# Fitting a nanobody to a helicase associated domain

The starting design was a 113-residue nanobody (VHH) directed at a helicase associated domain-containing protein from Ohtaekwangia sp. It had no reliably defined position on the target. Every structure and binding effect described here was computed, not measured.

Target sequence: QLLTKIGLNLSFSFQNVWTEKFQELVTFKKKFGHLQIPTTTTEYRPLHTWAKHQREAYHAGSISKDRYDLLDGIGFNWNPPTGRRKLKK

Starting nanobody: EVQLVESGGGVVQPGGSLRLSCVASRIDPGIYINAWYRQTPGNQRDWLATIMDNGLKVYADSVKGRFTVSRDNAKNTVYLQMNSLRPEDTALYYCRDMENGYWGQGTLVTVSS

Computed backbone of the complex, before any changes:
């Protein structure tokens, strides 16, 4: 059977894009000893945004078990303070 | 049929060391063993360590500094060196190919109190 996906990675849970960002997060933790990613420097802003998206996926119930396990296992904080709360009155 | 096969489990005193190994039951270029997990009764399997495609080694906080994952690419074999073992490390240990979702059958590690 000639299925193009037999010769390709059949699991998309570890596509290079997600894995590359996770590796950046691990490198950050190795360098700084924590996962509190600053928003004040342009260098780390994409990683901070990526981390926010993982939290959104977790709270929406859409994060895969493997991705959850990797993030949780390195001490990722799923519920950081948001920094502000808008009151519309 | 491809199976991942763990070995090296056993009984060890607290503070002791063990080295686990994992291989595929047959050579298959699509198999890439890259991770270790463990499981205690009544719980889900917990991720412990992964060796990434670029060689970066990643550890759960619970084992960082005590466990070391490594890979011999020529033998397609992944190892877990476990040092400073504690009673809470008692579990069934599994290797995994995370990309393809394969699991091993597990090797039992018992750290006696």
């Amino acid at each position: 059977q000639l299925l193009t996906k037999i010769g390709l990675n059949l699991s998309f849970s570890f596509q290079n894009v997600w894995t590359e960002k996770f590796q950046e997060l691990v490198t950050f933790k190795k360098k700084f000893g924590h996962l509190q990613i600053p928003t004040t420097t342009t260098e780390y802003r994409p990683l901070h945004t990526w981390a926010k998206h993982q939290r959104e996926a977790y709270h929406a119930g859409s994060i895969s078990k493997d991705r959850y396990d990797l993030l949780d296992g390195i001490g990722f904080n799923w519920n950081p303070p948001t920094g502000r709360r808008k009151l519309k009155k | 049929e491809v199976q991942l096969v763990e070995s090296g489990g056993g009984v060890v005193q607290p503070g002791g060391s063990l080295r686990l190994s994992c291989v595929a039951s047959r050579i298959d270029p699509g198999i890439y063993i890259n991770a270790w997990y463990r499981q205690t009764p009544g719980n889900q399997r917990d991720w412990l360590a992964t060796i990434m495609d670029n060689g970066l080694k990643v550890y759960a906080d619970s084992v960082k500094g005590r466990f070391t994952v490594s890979r011999d690419n020529a033998k397609n074999t992944v190892y877990l060196q476990m040092n400073s073992l504690r009673p809470e490390d008692t579990a069934l240990y599994y290797c995994r190919d995370m990309e393809n979702g394969y699991w091993g059958q597990g090797t039992l590690v018992t750290v006696s109190s």

Residues are numbered sequentially along each chain, not by an antibody scheme. All replacements were made in the nanobody, each trial building on the best design so far.

## 1. M52L

M52L, in CDR2, was predicted to be tolerated, with little change either way. Leucine kept the position hydrophobic, but neither version settled on the target, so the starting design was retained.

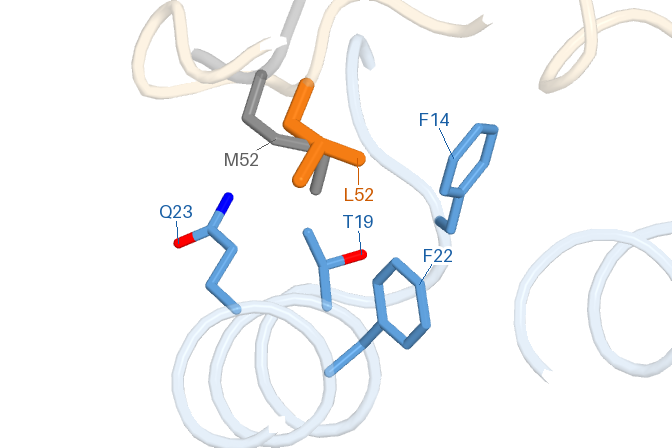
M52L is shown near target F14, T19, F22 and Q23, with the old side chain gray, the new one orange and target residues blue. The close-ups each come from a single predicted structure, whose polar contacts are dashed; the description keeps to bonds found in a majority of the models.

## 2. M52N/R96F

With M52N/R96F, predicted affinity decreased. The pair made a CDR2 position polar and exchanged a positive charge in CDR3 for an aromatic ring. With no dependable pose before or after, contacts could not explain the decline.

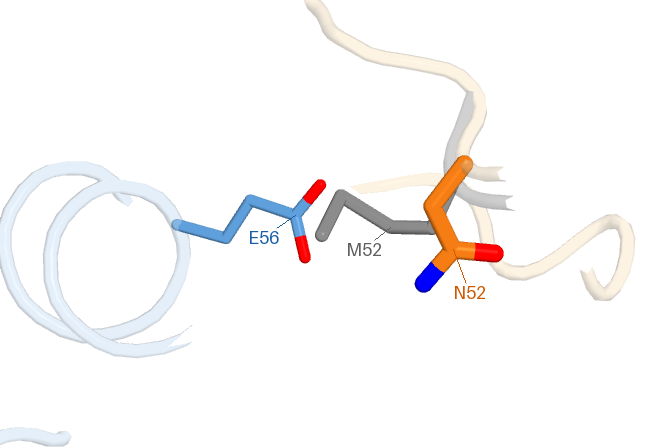
M52N is shown near target E56, with the old binder laid onto the new pose.

## 3. L56E

L56E made the nanobody less likely to bind, by the model. It put a negative charge in place of a hydrophobic CDR2 side chain, but the placement remained too uncertain to suggest a cause.

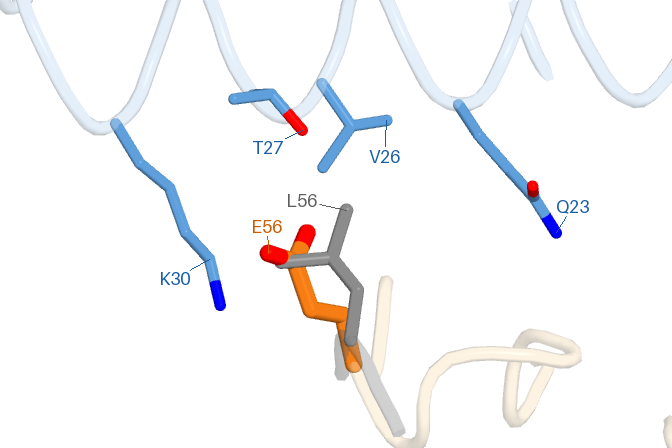
L56E is shown with target Q23, V26, T27 and K30.

## 4. D53V/L56Q

D53V/L56Q was predicted to be advantageous and became the best design so far. A defined pose emerged, with CDR2 against a target helix. The nanobody's V53 grazed target Q23, while its Q56 packed against target V26 and hydrogen-bonded to T27.

Glutamine suits such neighbours, offering methylene groups to the valine and a neutral amide to the threonine hydroxyl. Removing the charge at position 53 may also have helped, as the replacements were not separated.

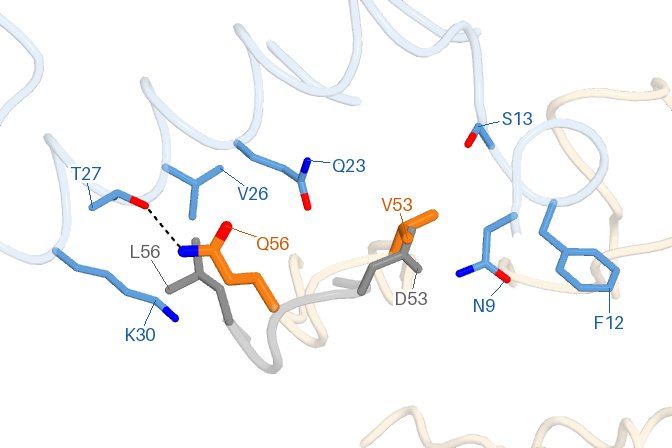
L56Q and D53V are shown with target residues including Q23, V26 and T27.

## 5. V53I/R96I

V53I/R96I was predicted to be severely damaging, and the pose became uncertain. Previously, V53 had only brushed target Q23, whereas R96 in CDR3 had formed a salt bridge with target D66. Isoleucine cannot pair with a carboxylate, making the lost bridge a plausible cause, although added bulk at position 53 could have contributed.

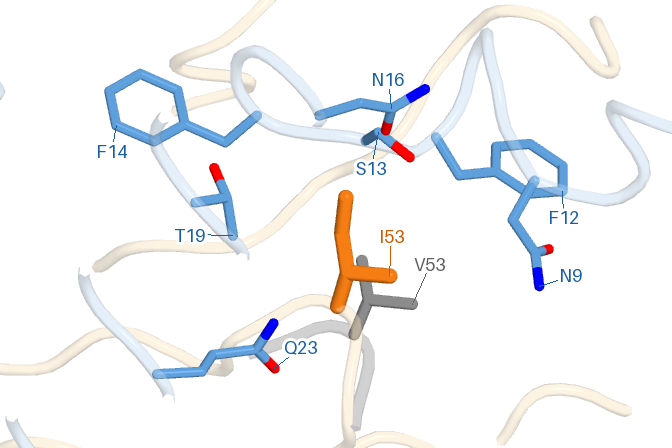
V53I is shown near target F12, T19 and Q23, with the variant laid onto the earlier design's pose.

## 6. G30N/M52L

With G30N/M52L the modelled interface improved, and both were carried forward. In CDR1, G30 had made no steady contact, and N30 just reached target L8. L52 lay against target F22 and Q23, as methionine had. The pose shifted: the nanobody's E99 gained packing on target Q15, while its N54 lost a hydrogen bond to target Q23.

M52L alone had made little difference in trial 1, but that design lacked a settled pose, so the credit here could not be divided.

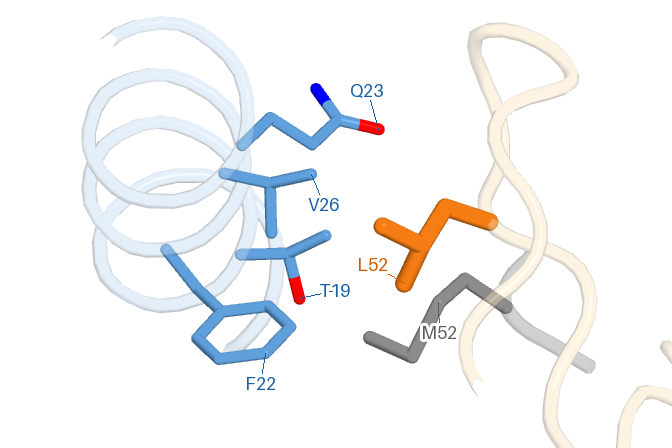
M52L is shown with target T19, F22, Q23 and V26.

## 7. T50M/L52G/N54D/Y59F

The CDR2 variant T50M/L52G/N54D/Y59F was predicted to bind much more weakly, and it had no reliable pose. T50 had rested on target L70, L52 on F22 and Q23, and Y59 lightly on G73. N54 had packed against target Q23 and hydrogen-bonded to it through the backbone. Glycine removed a packing side chain, but added bulk, a new charge and a lost hydroxyl were also possible causes.

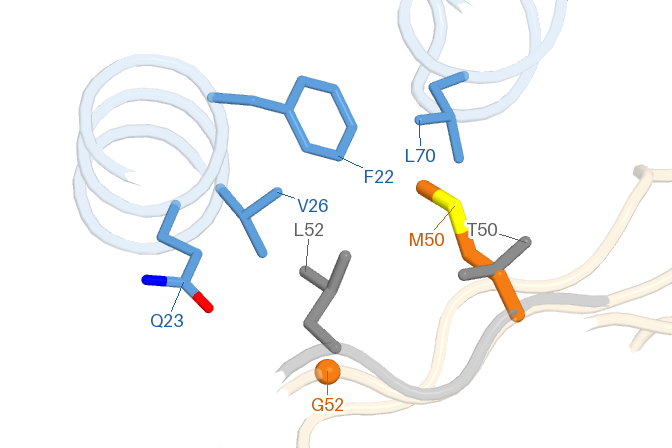
T50M and L52G are shown near target F22, Q23, V26 and L70, with the variant laid onto the earlier design's pose.

## 8. L52M/V58L

Predicted affinity decreased sharply with L52M/V58L, and the placement became unclear. L52 had covered target F22 and Q23, and V58 in CDR2 had fitted against target V26 and I74. Because methionine at 52 had supported a pose in trial 4, suspicion fell more on the longer leucine at 58, though it was not tested alone.

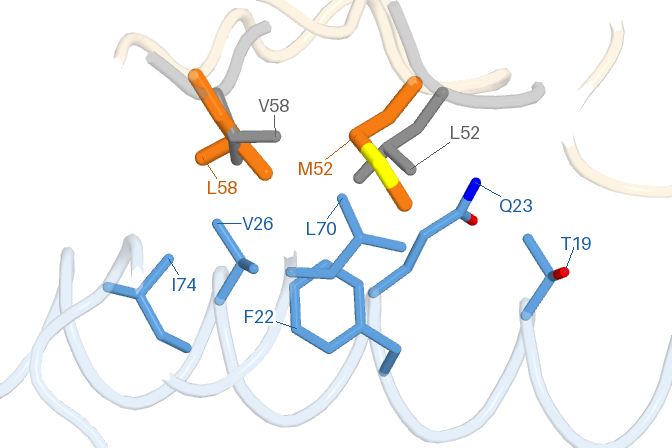
V58L and L52M are shown with target residues including F22, Q23, V26 and I74.

## 9. L52G/N54F/Y59F/N100S

L52G/N54F/Y59F/N100S was far less likely to bind, by the model, and found no dependable position. Glycine again removed the side chain facing target F22 and Q23, while a bulky ring replaced the amide beside Q23. Y59 and CDR3's N100 had made only glancing contact with target G73 and S11, respectively. The result shared both L52G and Y59F with trial 7 and isolated neither.

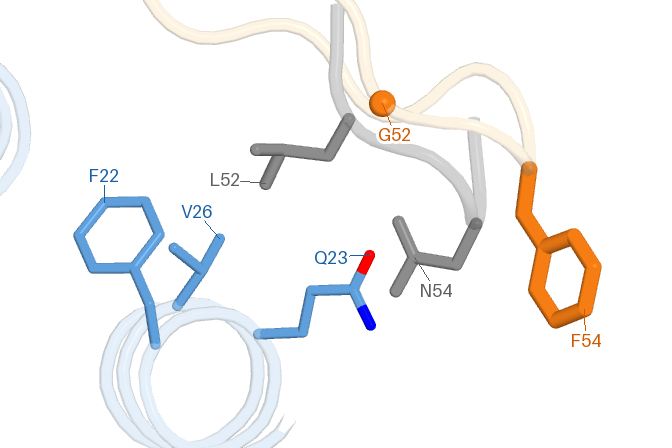
N54F and L52G are shown near target F22, Q23 and V26, with the variant laid onto the earlier design's pose.

## 10. N30D/T50R

The modelled interface deteriorated greatly with N30D/T50R, leaving no trustworthy pose. N30 had been at the fringe near target L8, and T50 had packed on target L70. A long, charged arginine seems poorly suited to that hydrophobic contact, but the new aspartate may have shared responsibility.

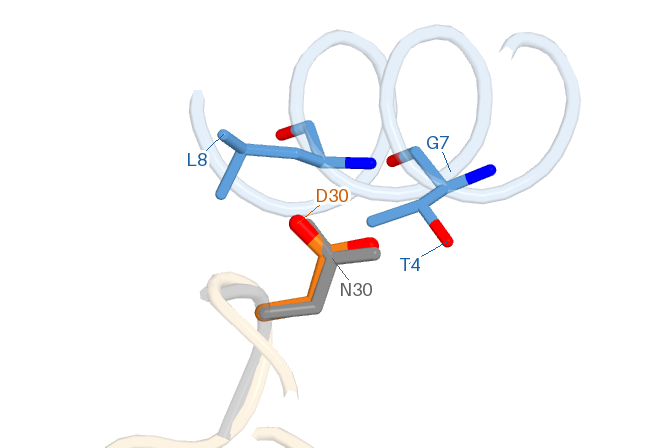
N30D is shown near target T4, G7 and L8, with the variant laid onto the earlier design's pose.

## 11. D28L/N30H/L52R/E99D

D28L/N30H/L52R/E99D was predicted to be highly damaging, and the docking became uncertain. In CDR1, D28 had lacked steady contact and N30 had only skimmed target L8. More plausibly, arginine disrupted the packing of position 52 on target F22 and Q23, or the shorter aspartate at 99 fell short of target Q15.

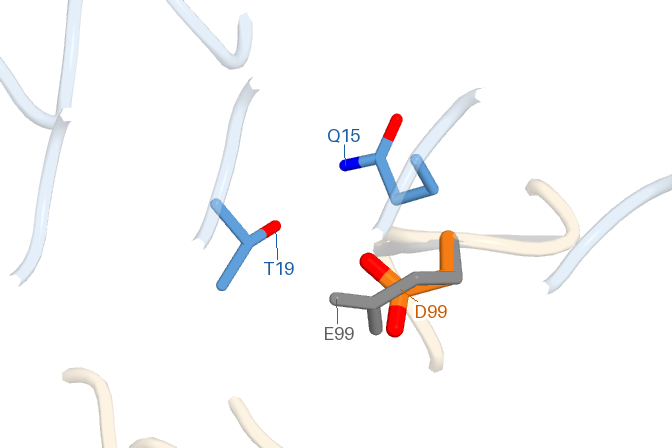
E99D is shown near target Q15 and T19, with the variant laid onto the earlier design's pose.

## 12. L52G

L52G alone was predicted to bind far more weakly, again without a defined pose. Glycine leaves nothing to cover target F22 and Q23 and makes the backbone more flexible. Either effect could have unseated CDR2, and this replacement may by itself have accounted for trials 7 and 9.

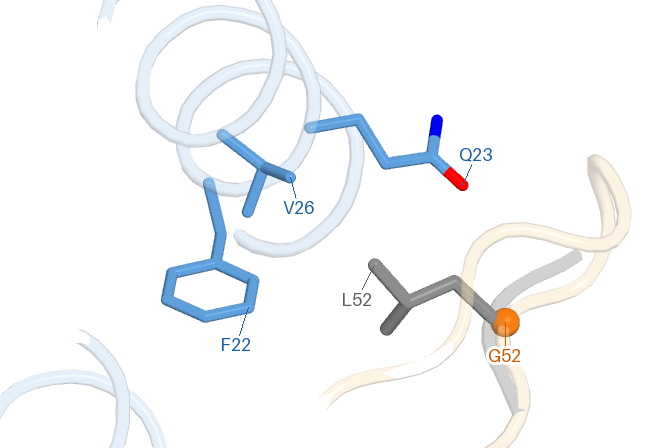
L52G is shown near target F22, Q23 and V26, with the variant laid onto the earlier design's pose.

## 13. Q56I

Q56I decreased predicted affinity. Isoleucine still packed against target V26 but could not keep glutamine's hydrogen bond to T27, which suggests that the bond mattered. Polarity alone was apparently insufficient, since charged glutamate had fared poorly in trial 3, albeit in an earlier design.

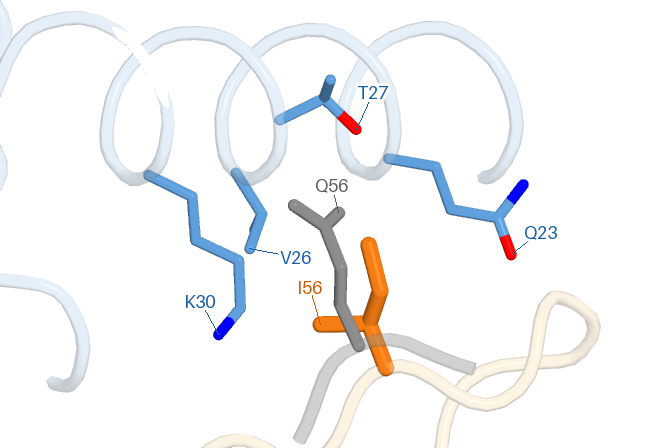
Q56I is shown with target Q23, V26, T27 and K30.

## 14. Y59N/E99T

With Y59N/E99T the modelled interface deteriorated. N59 brushed target G73 much as tyrosine had, while T99 packed on target S11 instead of Q15. The changed CDR3 contact was the more visible difference, although the tyrosine ring might also have supported the nanobody's fold.

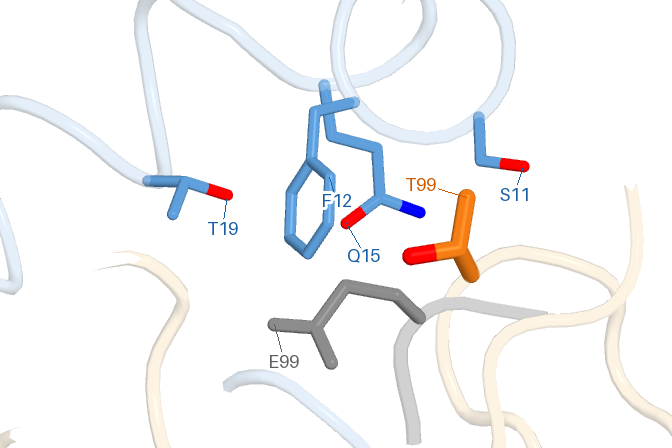
E99T is shown with target S11, F12, Q15 and T19.

## 15. Y32V/I33M/N34M/M98F

Y32V/I33M/N34M/M98F was predicted to bind more tightly and became the best design so far. In CDR1, positions 32 and 34 made no steady target contact before or after, but M33 reached target T19 and F22, which isoleucine had not. In CDR3, M98 had packed on target D66 and L70. F98 kept these partners, added Q15, W18 and T19, and formed a backbone hydrogen bond to Q15. The neighbouring E99 also gained packing on target T19.

The broad ring probably filled the space between target helices better, though its contribution was not isolated.

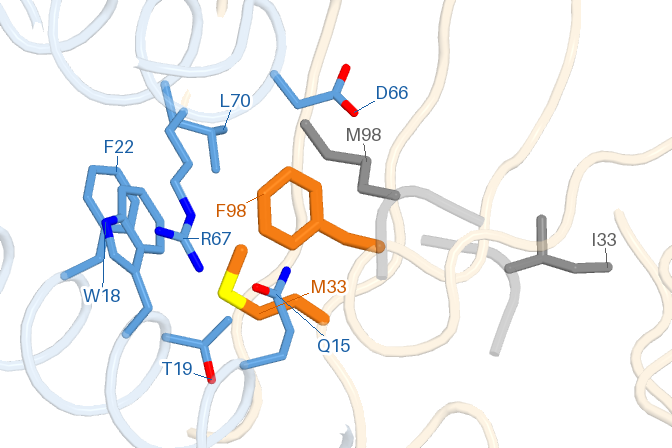
M98F and I33M are shown with target residues including Q15, W18, T19, F22, D66 and L70.

## 16. Q56H/F98Q

Q56H/F98Q was predicted to be very damaging, and the pose was no longer dependable. Q56 had engaged target V26 and T27, and F98 had spanned target Q15, W18, T19, D66 and L70. Glutamine offers less hydrophobic surface than phenylalanine, and histidine holds its polar atoms differently from glutamine, so either site could have been responsible.

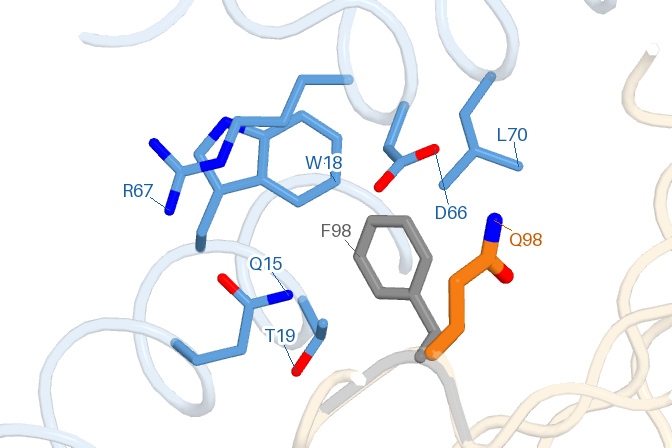
F98Q is shown near target Q15, W18, T19, D66 and L70, with the variant laid onto the earlier design's pose.

## 17. T50S

T50S increased predicted affinity and was kept. Threonine had packed on target L70, whereas serine hardly reached it. The nanobody's M33 moved from target T19 and F22 onto L70, and its V58 gained target F22. Removing a methyl group apparently let these neighbours settle better, consistent with the poor showing of variants carrying methionine or arginine here.

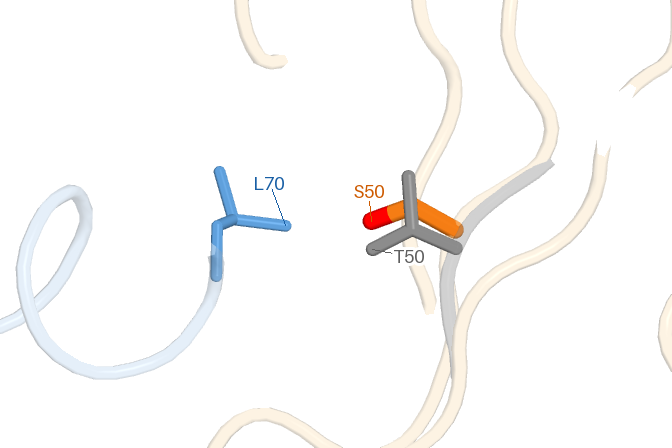
T50S is shown with target L70.

## What the target favors

The design from trial 17 was the best overall, predicted to bind far better than the start and with a confidently modelled interface. It carried G30N/Y32V/I33M/N34M/T50S/M52L/D53V/L56Q/M98F.

Final nanobody: EVQLVESGGGVVQPGGSLRLSCVASRIDPNIVMMAWYRQTPGNQRDWLASILVNGQKVYADSVKGRFTVSRDNAKNTVYLQMNSLRPEDTALYYCRDFENGYWGQGTLVTVSS

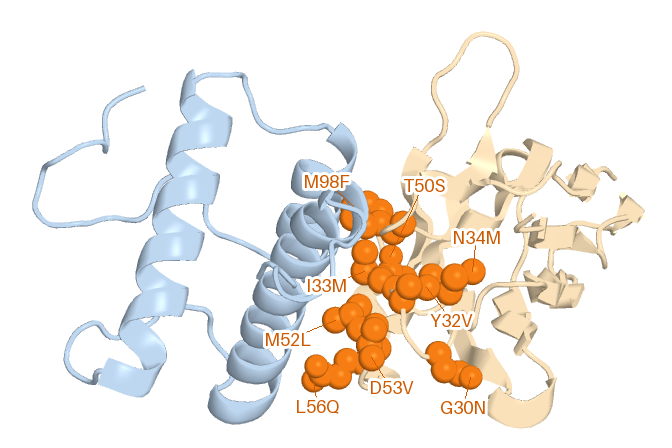
The final complex is shown with the target pale blue, the binder pale orange and side chains that differ from the start as orange spheres.

The predictions favored hydrophobic cover for a helical surface around target F22, V26, L70 and I74. Nanobody L52 and V58 supplied medium and compact aliphatic side chains, while M33 and framework W47 covered target L70, with a small serine at 50 apparently leaving room. Aromatic F98 stretched from target W18 to L70.

Around this core, the predictions favored matched polar partners. Neutral amides at nanobody 54 and 56 hydrogen-bonded to target T27, and backbone bonds from 53 and 54 held Q23. Positive R96 and framework Y37 engaged target D66, E99 hydrogen-bonded to T19, and framework K64 reached the backbone of G73.

The clearest replacements to avoid were glycine at 52 and isoleucine at 56, each predicted to be damaging alone. Combined replacements argued more tentatively against enlarging 50 or 58, placing a charge at 52, removing the charge at 96, losing the ring at 98 or shortening 99.